A tryptophan standing on an exposed β-strand is the landmark of this site, and a second tryptophan sits in the loop just before it. Around the pair the surface turns polar and mostly positive, with three arginines and a lysine within reach and a single aspartate among them. A binder here has to cover flat aromatic surface and answer positive charge at the same time.

The target is a PD(D/E)XK endonuclease domain-containing protein from bacteria; this fold is shared by many enzymes that cut DNA. Every structure and every outcome described below is computed by a structure prediction model, and none has been measured at the bench.

The target's sequence: MSGIPIASKMLGDAGEHYALSQLTFAGKPAMKMPEGWEGYDLAYESGTGLVRISVKTRSESEGWSTSRWFTFDDRRECEWIVFVFKPKSGVLRSWILPFAAACRLANQPGPRRKNAHIRDLSWAKLNTPPLSQYESNWNLERGGS

The binder is a minibinder of 63 residues, and its starting sequence is: MEKTNEELLKEALEILERYKKDGYTSKEDIKYLAQILHIVDDRGDFDNYPINSDIYDVVTENQ

Folding the sequences together gives this model.
């Protein structure tokens, strides 16, 4: 177990379960969608309607890589997107963004990108205002900017 | 003295043009492109240079 890389599918599932647990502790009893479901990974029924949540998970890799950037499709049908980062220390970090904010502030696709709807969000943006306000935002609070 | 973004991105452009011409790049070049992305991003400048998205795509395709 120790020293074996976690498979991409298993990492994604772990991130979803982590988000599910954190939302539950925050009083939001989310459900994980069945495998093959499109558009969002988790949902919970609020007093004002269904809240749909996408989860993207990355783990720290050895050496230089793009593992600290998160990619997502800006056409997803969700109100929130969760980014979970597992560093080598194992102490998870997370950001829970309004989906519109993620789309607005994601890096601009370059002129050579074949699918401009596939966006990426830089580490520095997540760790500085205004997006840093969303670190550990399991209460799903919409901030400024 | 540390290289400026412009110096780093000039080197990155040279690597990208070889990659486009030849259809491959070395592991060492991919590592250096990733280092450039990290340095420019740590400086808060990722969005200031559209080429960074192209560098990102090449690194991601070859990891």
């Amino acid at each position: 177990m120790s020293g074996i890389p976690i498979a991409s599918k298993m990492l994604g599932d772990a991130g979803e379960h982590y988000a599910l647990s954190q939302l539950t502790f925050a009083g939001k009893p989310a459900m994980k969608m069945p495998e093959g479901w499109e558009g969002y990974d988790l949902a919970y029924e609020s007093g004002t309607g269904l809240v749909r949540i996408s989860v993207k998970t990355r783990s720290e890799s050895e050496g230089w890589s793009t593992s600290r950037w998160f990619t997502f499709d800006d056409r997803r049908e969700c109100e929130w997107i969760v980014f979970v980062f597992k560093p080598k220390s194992g102490v998870l970090r997370s950001w829970i963004l309004p989906f519109a904010a993620a789309c607005r502030l994601a890096n601009q696709p370059g002129p050579r990108r074949k699918n401009a709807h596939i966006r990426d969000l830089s580490w520095a943006k997540l760790n500085t205002p205004p997006l840093s306000q969303y670190e550990s935002n399991w209460n799903l609070e919409r901030g400024g900017s | 003295m540390e290289k400026t973004n412009e110096e780093l991105l000039k080197e990155a452009l040279e690597i990208l043009e070889r990659y486009k011409k030849d259809g491959y790049t070395s592991k060492e070049d991919i590592k250096y492109l990733a280092q450039i992305l990290h340095i420019v991003d740590d400086r808060g400048d990722f969005d200031n240079y559209p080429i960074n998205s192209d560098i990102y795509d090449v690194v991601t395709e070859n990891q």

The landmark is the target's Trp69, and its loop neighbor is Trp64. The binder's second helix lies across both: Ala34 and Gln35 touch Trp64, Leu37 covers Trp69, and His38 reaches both tryptophans and Arg68. Asp41 and Asp42 each form a salt bridge with Arg68. In the following loop, Phe46 rests on Trp69 and Asn107, while Asp47 pairs with Lys125. The third helix brings Ser53, Asp54, Tyr56, Asp57, Val59 and Thr60 to the target's Thr66, Pro109, Arg112 and Arg113 and their surroundings. One contact looks awkward: the binder's Lys20 sits near Arg112, positive beside positive. This starting design is the first template.

The first candidate carries Tyr56→Met on the third helix. The sequence containing Tyr56→Met is predicted to bind the target more loosely, by a plain margin. Tyr56 touches the target's Thr66, Trp69 and Asp120; Met56 keeps the first two and loses Asp120. Asp41 also gives up its contacts with Ala124. A likely reason is that methionine is greasy but has neither the aromatic ring nor the polar hydroxyl of tyrosine. The template stays as it was.

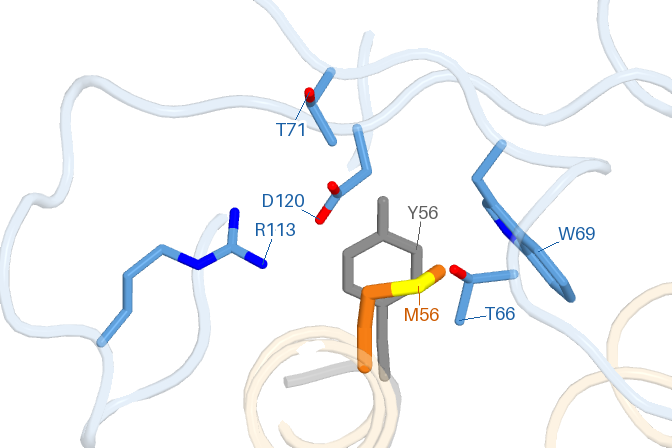
Close-up of Tyr56→Met, with the old side chain in gray, the new one in orange and the target's Thr66, Trp69, Thr71, Arg113 and Asp120 in blue. These views use one predicted model apiece and draw its polar contacts as dashes; the text follows the consensus of the predictions, so the two can differ.

Next comes Ala34→Leu on the second helix, where a small side chain faces Trp64. If Ala34→Leu is introduced, the predicted verdict for binding is impairment, again a plain one. Leu34 still touches Trp64 and adds Ser65, so the change gains local contact. Elsewhere, the backbone hydrogen bond from His38 to Arg68 disappears, as do Asp41's contacts with Ala124. Perhaps the larger side chain is too bulky for this spot and disturbs its neighbors. The template is unchanged.

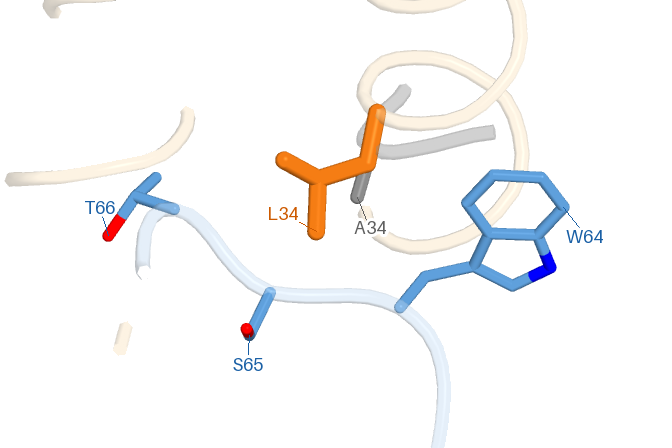
Close-up of Ala34→Leu beside the target's Trp64, Ser65 and Thr66.

The third candidate tries Asp41→His. With Asp41→His, the predicted affinity of the binder for the target falls, and by a large amount. Asp41 is busy in the template: it pairs with Arg68, touches Trp69 and Ala124, and hydrogen-bonds to Ser122 and to the backbone of Trp123 and Ala124. With His41 the model cannot settle on how the two proteins fit together, so there are no new contacts to interpret. The loss of a negative charge facing Arg68 is a plausible cause. The template keeps its aspartate.

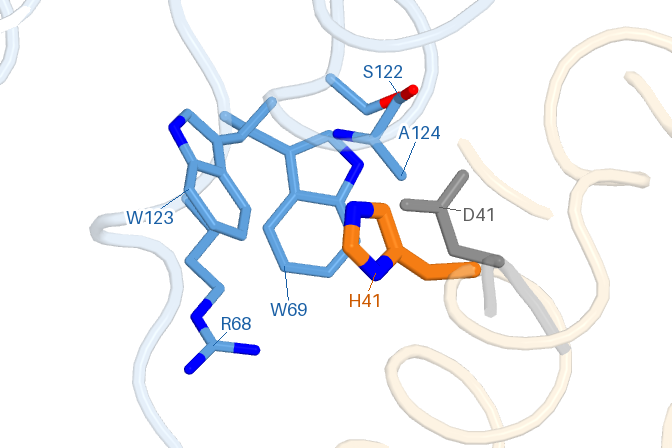
Close-up of Asp41→His with the target's Arg68, Trp69, Ser122, Trp123 and Ala124.

One position along, Asp42→Asn removes a charge while barely altering size. Honestly, the Asp42→Asn mutant looks like a large step backward in the prediction. Asp42's salt bridge with Arg68 is its only listed contact, and Asn42 holds nothing steadily. The disturbance spreads: Asp41 loses its own salt bridge with Arg68, and His38 loses both its packing and its backbone hydrogen bond there. Since the two side chains are so alike in size, the missing charge is the likeliest explanation. The template is retained.

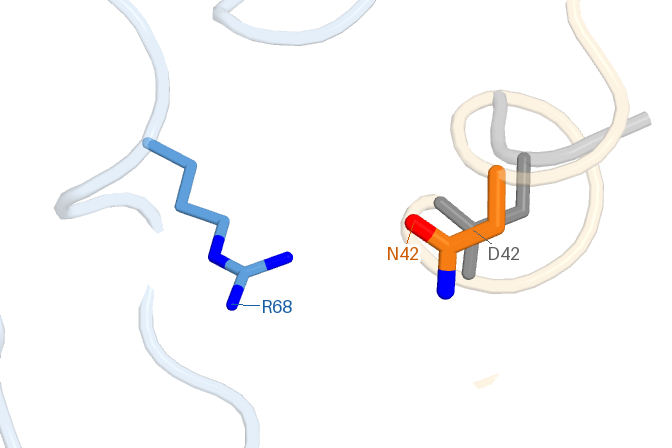
Close-up of Asp42→Asn and the target's Arg68.

Leu37→Val follows, a trim of the hydrophobic side chain that covers Trp69. Its expected consequence for complex formation with the target is a loss, and a large one. Leu37 packs against Trp69 in the template; with Val37 the model finds no arrangement it can trust, so the new contacts cannot be read. Valine is also hydrophobic but smaller, and it may simply cover too little of the tryptophan. Leucine stays in the template.

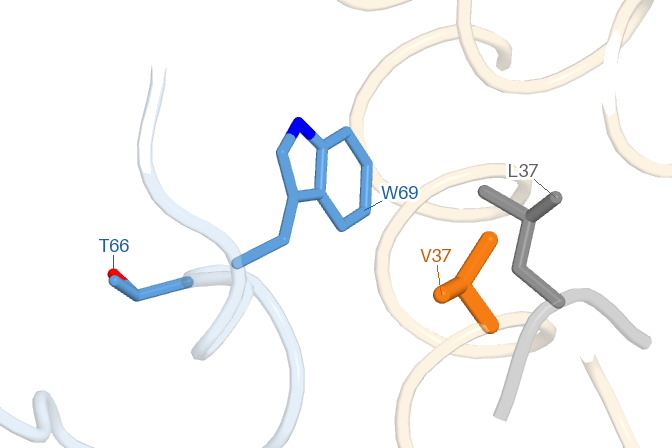
Close-up of Leu37→Val with the target's Thr66 and Trp69.

At the very end of the chain, Gln63→Gly strips away a whole side chain. Introduced into this binder, Gln63→Gly is predicted to be a neutral change for binding. That is instructive, because Gln63 has plenty to lose: hydrogen bonds to the backbone of Trp64 and Thr66 and to Thr66's side chain, plus packing on Ser65. Gly63 has no steady contact at all. Nearby, Thr60 exchanges its hydrogen bond with Thr66 for simple packing. Polar contacts at this chain end may be worth little overall. Being no better, the glycine is not carried forward.

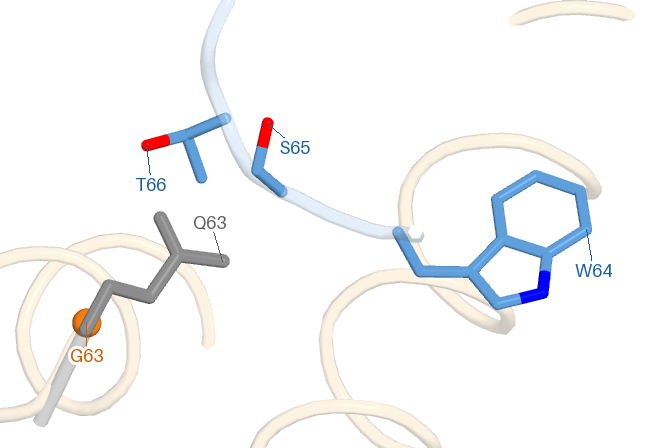
Close-up of Gln63→Gly near the target's Trp64, Ser65 and Thr66.

Val59→His places a larger, more polar ring on the third helix. The sequence containing Val59→His is predicted to bind the target much more loosely. Val59 packs on the target's Thr66; for His59 the model offers no dependable placement of the binder. A compact hydrophobic side chain probably suits this contact better than a bulkier polar one, though without a reliable pose the contacts cannot confirm it. The template keeps Val59.

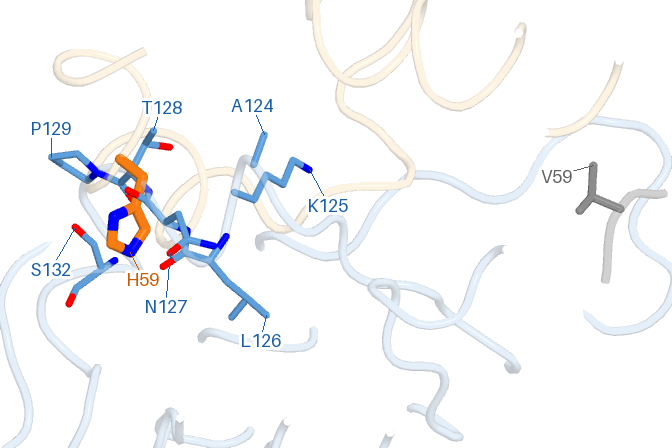
Close-up of Val59→His, laid onto the earlier design's pose, with the target's Ala124, Lys125, Leu126, Asn127, Thr128, Pro129 and Ser132.

Asp54→Thr swaps an acid for a small, neutral side chain beside Arg112. If Asp54→Thr is introduced, the predicted verdict for binding is improvement, by a plain margin. On charge alone this is surprising, but Asp54 only packs on Arg112 without a salt bridge, and Thr54 packs there too. Elsewhere the ledger is mixed. Ser53 gains a hydrogen bond to the backbone of Gln108 and Tyr56 one to Asp120, while Asp41 loses its salt bridge with Arg68. The contacts do not clearly explain the gain. Thr54 is carried forward, and this design becomes the template.

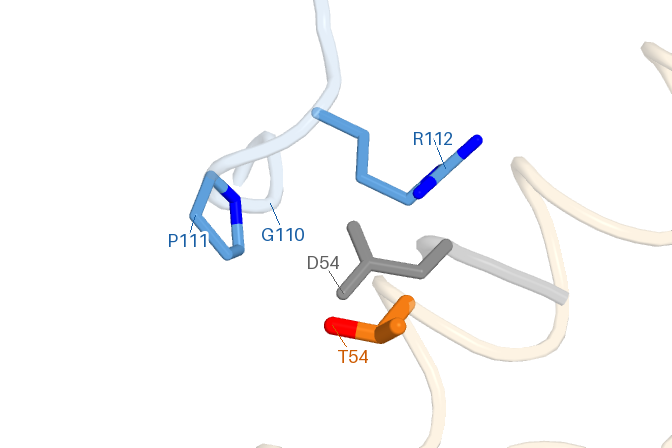
Close-up of Asp54→Thr with the target's Gly110, Pro111 and Arg112.

On this new template, Asp41→Lys reverses the charge at position 41. With Asp41→Lys, the predicted affinity of the binder for the target falls sharply. Asp41 now touches Trp69 and hydrogen-bonds to Ser122; with Lys41, no pose emerges that the model stands behind. A positive side chain close to Arg68 and Lys125 would be expected to meet repulsion, which agrees with the result for histidine here. The template remains the Thr54 design.

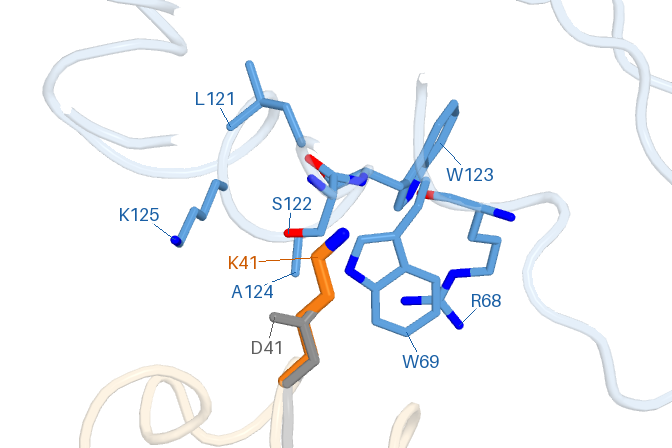
Close-up of Asp41→Lys, laid onto the earlier design's pose, with the target's Arg68, Trp69, Leu121, Ser122, Trp123, Ala124 and Lys125.

Phe46→Met exchanges an aromatic ring for a flexible hydrophobic chain in the loop after the second helix. Honestly, the Phe46→Met mutant looks like an improvement in the prediction, a plain one. Met46 keeps both of Phe46's contacts, Trp69 and Asn107. Meanwhile Asp41 recovers its salt bridge with Arg68 and its hydrogen bonds to the backbone of Trp123 and Ala124, although Ser53 loses Gln108 and Tyr56 its hydrogen bond to Asp120. Methionine's flexibility may let it cover Trp69 while the neighboring aspartate settles. Met46 joins Thr54 in the template.

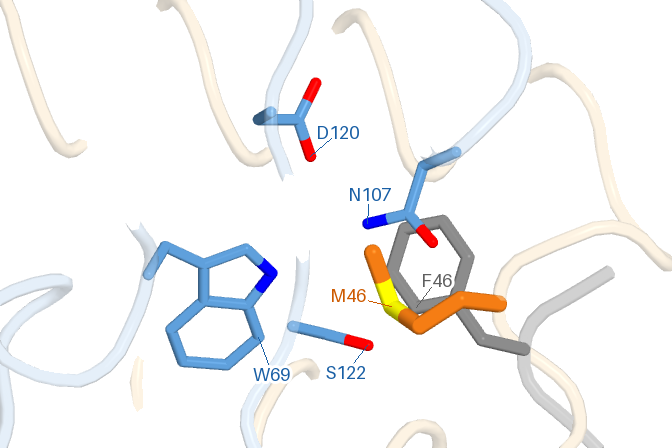
Close-up of Phe46→Met with the target's Trp69, Asn107, Asp120 and Ser122.

Position 37 returns with Leu37→Gln, which makes the side chain polar without shortening it much. The expected consequence for complex formation with the target is a large loss. As with valine, the packing of Leu37 on Trp69 gives way to a complex the model cannot place with confidence. A polar side chain is probably a poor cover for the tryptophan's hydrophobic face. The template does not change.

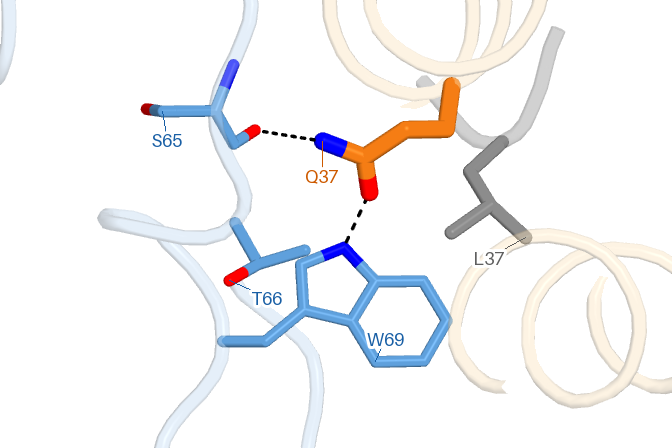
Close-up of Leu37→Gln with the target's Ser65, Thr66 and Trp69.

Lys31→Glu flips a charge at the edge of the second helix. Introduced into this binder, Lys31→Glu is predicted to be a neutral change for binding. Both side chains only graze the target's Trp64. Farther off, Ser53 loses its contacts with Pro109 and Arg113, while Tyr56 and Asp57 pick up packing on Arg113. With so slight a contact, the sign of the charge probably matters little here. Lys31 stays.

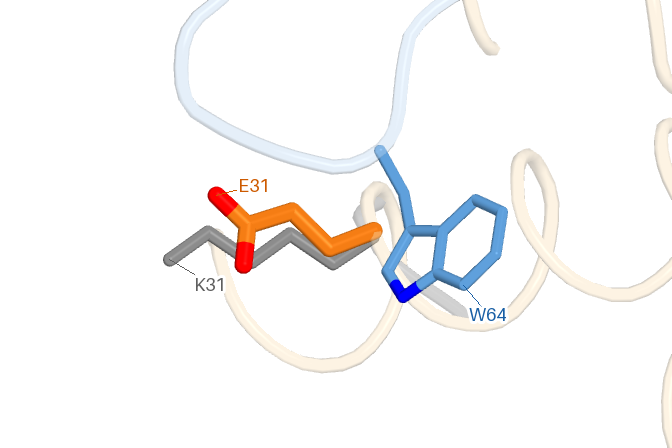
Close-up of Lys31→Glu by the target's Trp64.

His38→Tyr puts a larger aromatic ring at the center of the second helix. The sequence containing His38→Tyr is predicted to bind the target far more loosely. Tyr38 still packs on Trp64, Arg68 and Trp69, adds Ser65, and keeps the hydrogen bond to Ser65's backbone. What it loses is both hydrogen bonds to Arg68, one from the side chain and one from the binder's backbone. Asp41's salt bridge with Arg68 goes as well. The bigger ring may push this crowded spot out of register. The template keeps its histidine.

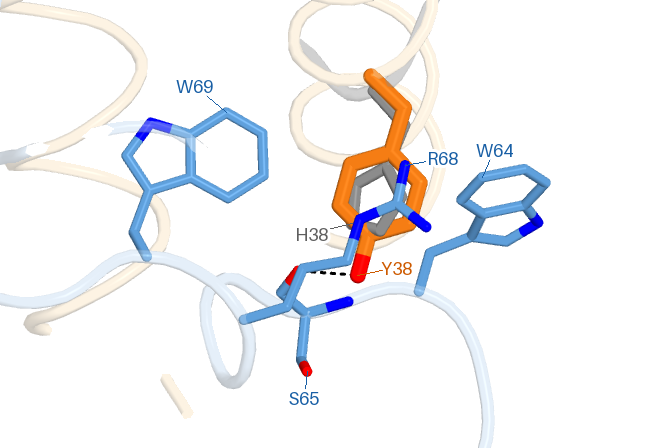
Close-up of His38→Tyr among the target's Trp64, Ser65, Arg68 and Trp69.

Tyr56→Val cuts the same tyrosine down further than methionine did. If Tyr56→Val is introduced, the predicted verdict for binding is a large impairment. Val56 touches only Trp69, so Thr66 and Asp120 are both abandoned, and Met46 lets go of Asn107. The simplest inference is size: valine is too small to span what tyrosine spans, and it too lacks the ring and hydroxyl. The template stands.

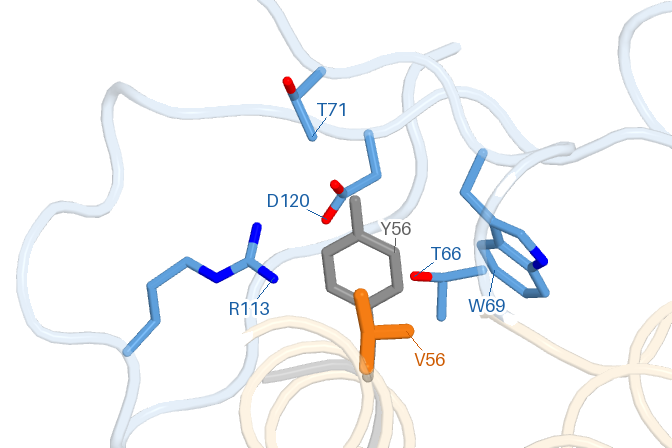
Close-up of Tyr56→Val with the target's Thr66, Trp69, Thr71, Arg113 and Asp120.

Met46→Asp tests a charge where the loop meets Trp69. With Met46→Asp, the predicted affinity of the binder for the target falls a long way. Asp46 drops both Trp69 and Asn107 and comes only marginally near Lys125. Some hydrogen bonds appear elsewhere, such as Ser53 to the backbone of Gln108, but they evidently do not compensate. A short, charged side chain is a poor replacement for hydrophobic cover on a tryptophan. Met46 remains in the template.

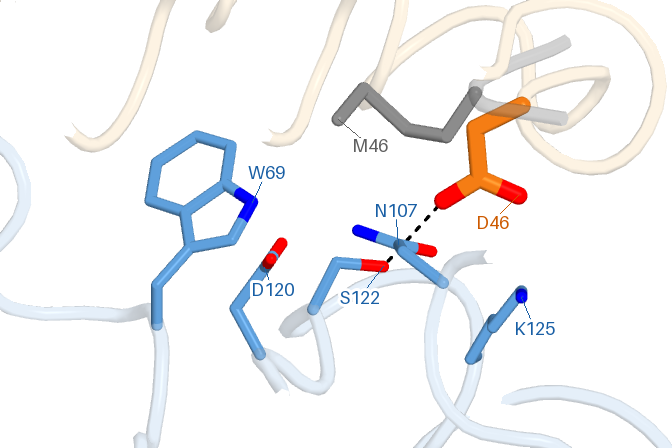
Close-up of Met46→Asp with the target's Trp69, Asn107, Asp120, Ser122 and Lys125.

Ala34→Leu comes back, now alongside Thr54 and Met46. Honestly, the Ala34→Leu mutant looks like a large step backward in the prediction, more severe than on the starting design. Again the leucine gains local contact, adding Thr66 to Trp64 and Ser65, and again Asp41 loses its contacts with Ala124, along with its bond to Trp123's backbone. Excess bulk remains a reasonable explanation. Ala34 is kept.

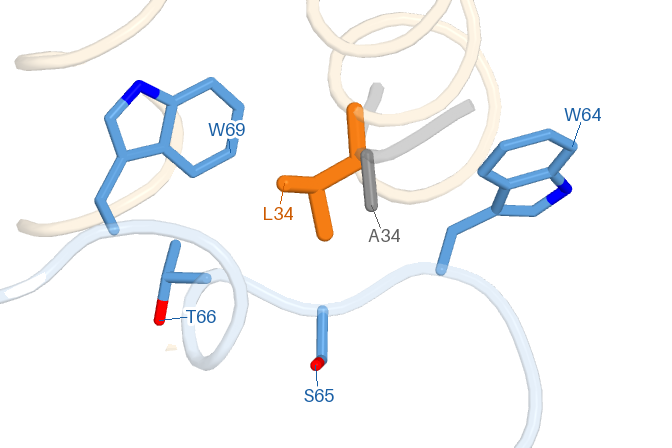
Close-up of Ala34→Leu in the later template, with the target's Trp64, Ser65, Thr66 and Trp69.

Lys31→Tyr offers Trp64 an aromatic partner. The expected consequence for complex formation with the target is no difference. Tyr31 does pack on Trp64, where Lys31 only grazes it, yet Ser53 again loses Pro109 and Arg113. The added contact may be too peripheral to count, or the losses may offset it; the contacts cannot separate the two. The template keeps Lys31.

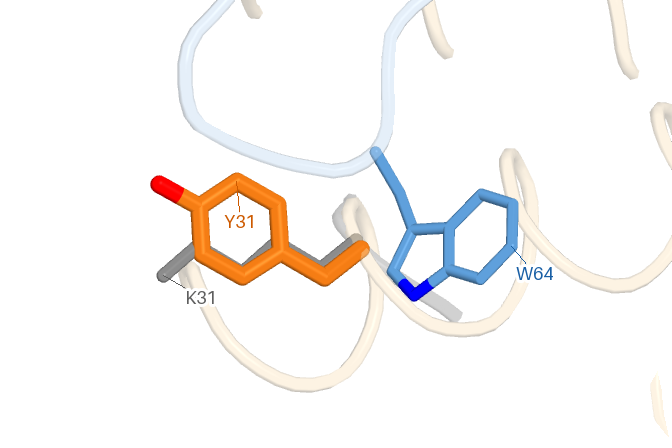
Close-up of Lys31→Tyr beside the target's Trp64.

Ala34→Ser makes a much smaller change than leucine. Introduced into this binder, Ala34→Ser is a predicted setback for binding, of plain size. Ser34 hydrogen-bonds to the backbone of Trp64 and still packs on that residue, but loses Ser65. Ser53 also loses Pro109 and Arg113. Serine's polarity may suit this contact less well than alanine's plain methyl group. The template is not replaced.

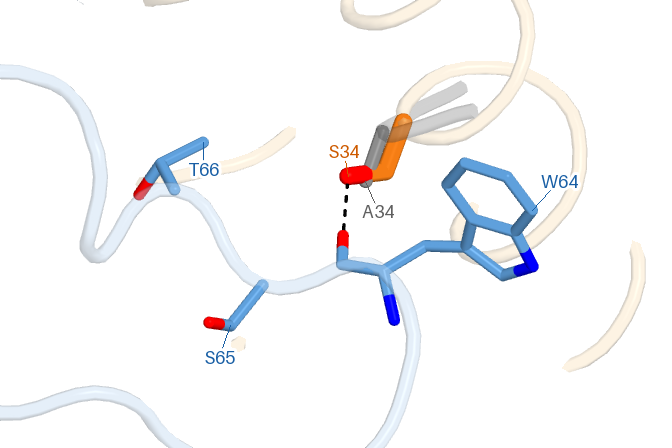
Close-up of Ala34→Ser with the target's Trp64, Ser65 and Thr66.

The best design overall is therefore the template carrying Asp54→Thr + Phe46→Met, predicted to bind far better than the starting design. Its sequence is: MEKTNEELLKEALEILERYKKDGYTSKEDIKYLAQILHIVDDRGDMDNYPINSTIYDVVTENQ

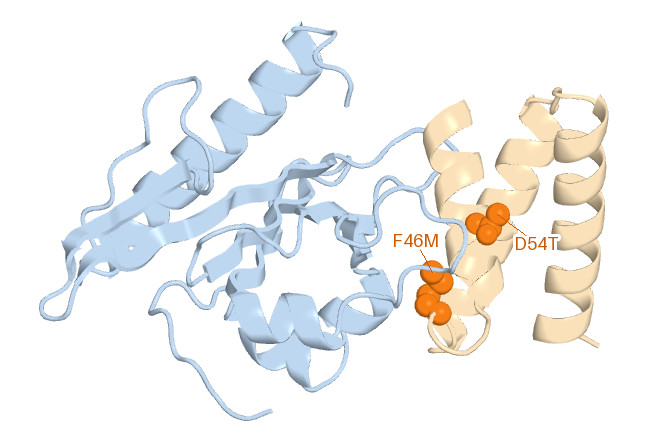
The whole final complex, with the target in pale blue, the binder in pale orange, and the side chains that differ from the start shown as orange spheres.

What this target wants, as far as the predictions go, is a second helix fitted closely to Trp64, Arg68 and Trp69. They favor leucine at 37, where both a smaller hydrophobe and a polar side chain fail badly, and aspartate at 41 and 42, where losing the negative charge is costly. Position 38 favors histidine over tyrosine, and position 34 favors alanine over both leucine and serine, even though each replacement makes new contacts.

In the loop, position 46 favors a flexible hydrophobic side chain: methionine over phenylalanine, and either over aspartate. On the third helix, Tyr56 earns its place by spanning Thr66, Trp69 and Asp120, and Val59 is favored over histidine. Threonine is favored over aspartate at 54, for reasons the contacts leave open. Positions 31 and 63 tolerate change. Lys20, Asp47, Ser53 and Asp57 were never varied, so their importance is only suggested by their contacts.

The predictions advise against positive charge facing Arg68, polar or undersized cover over Trp69, and extra bulk against Trp64. They also caution against counting contacts: several candidates gain some and are still predicted to bind worse.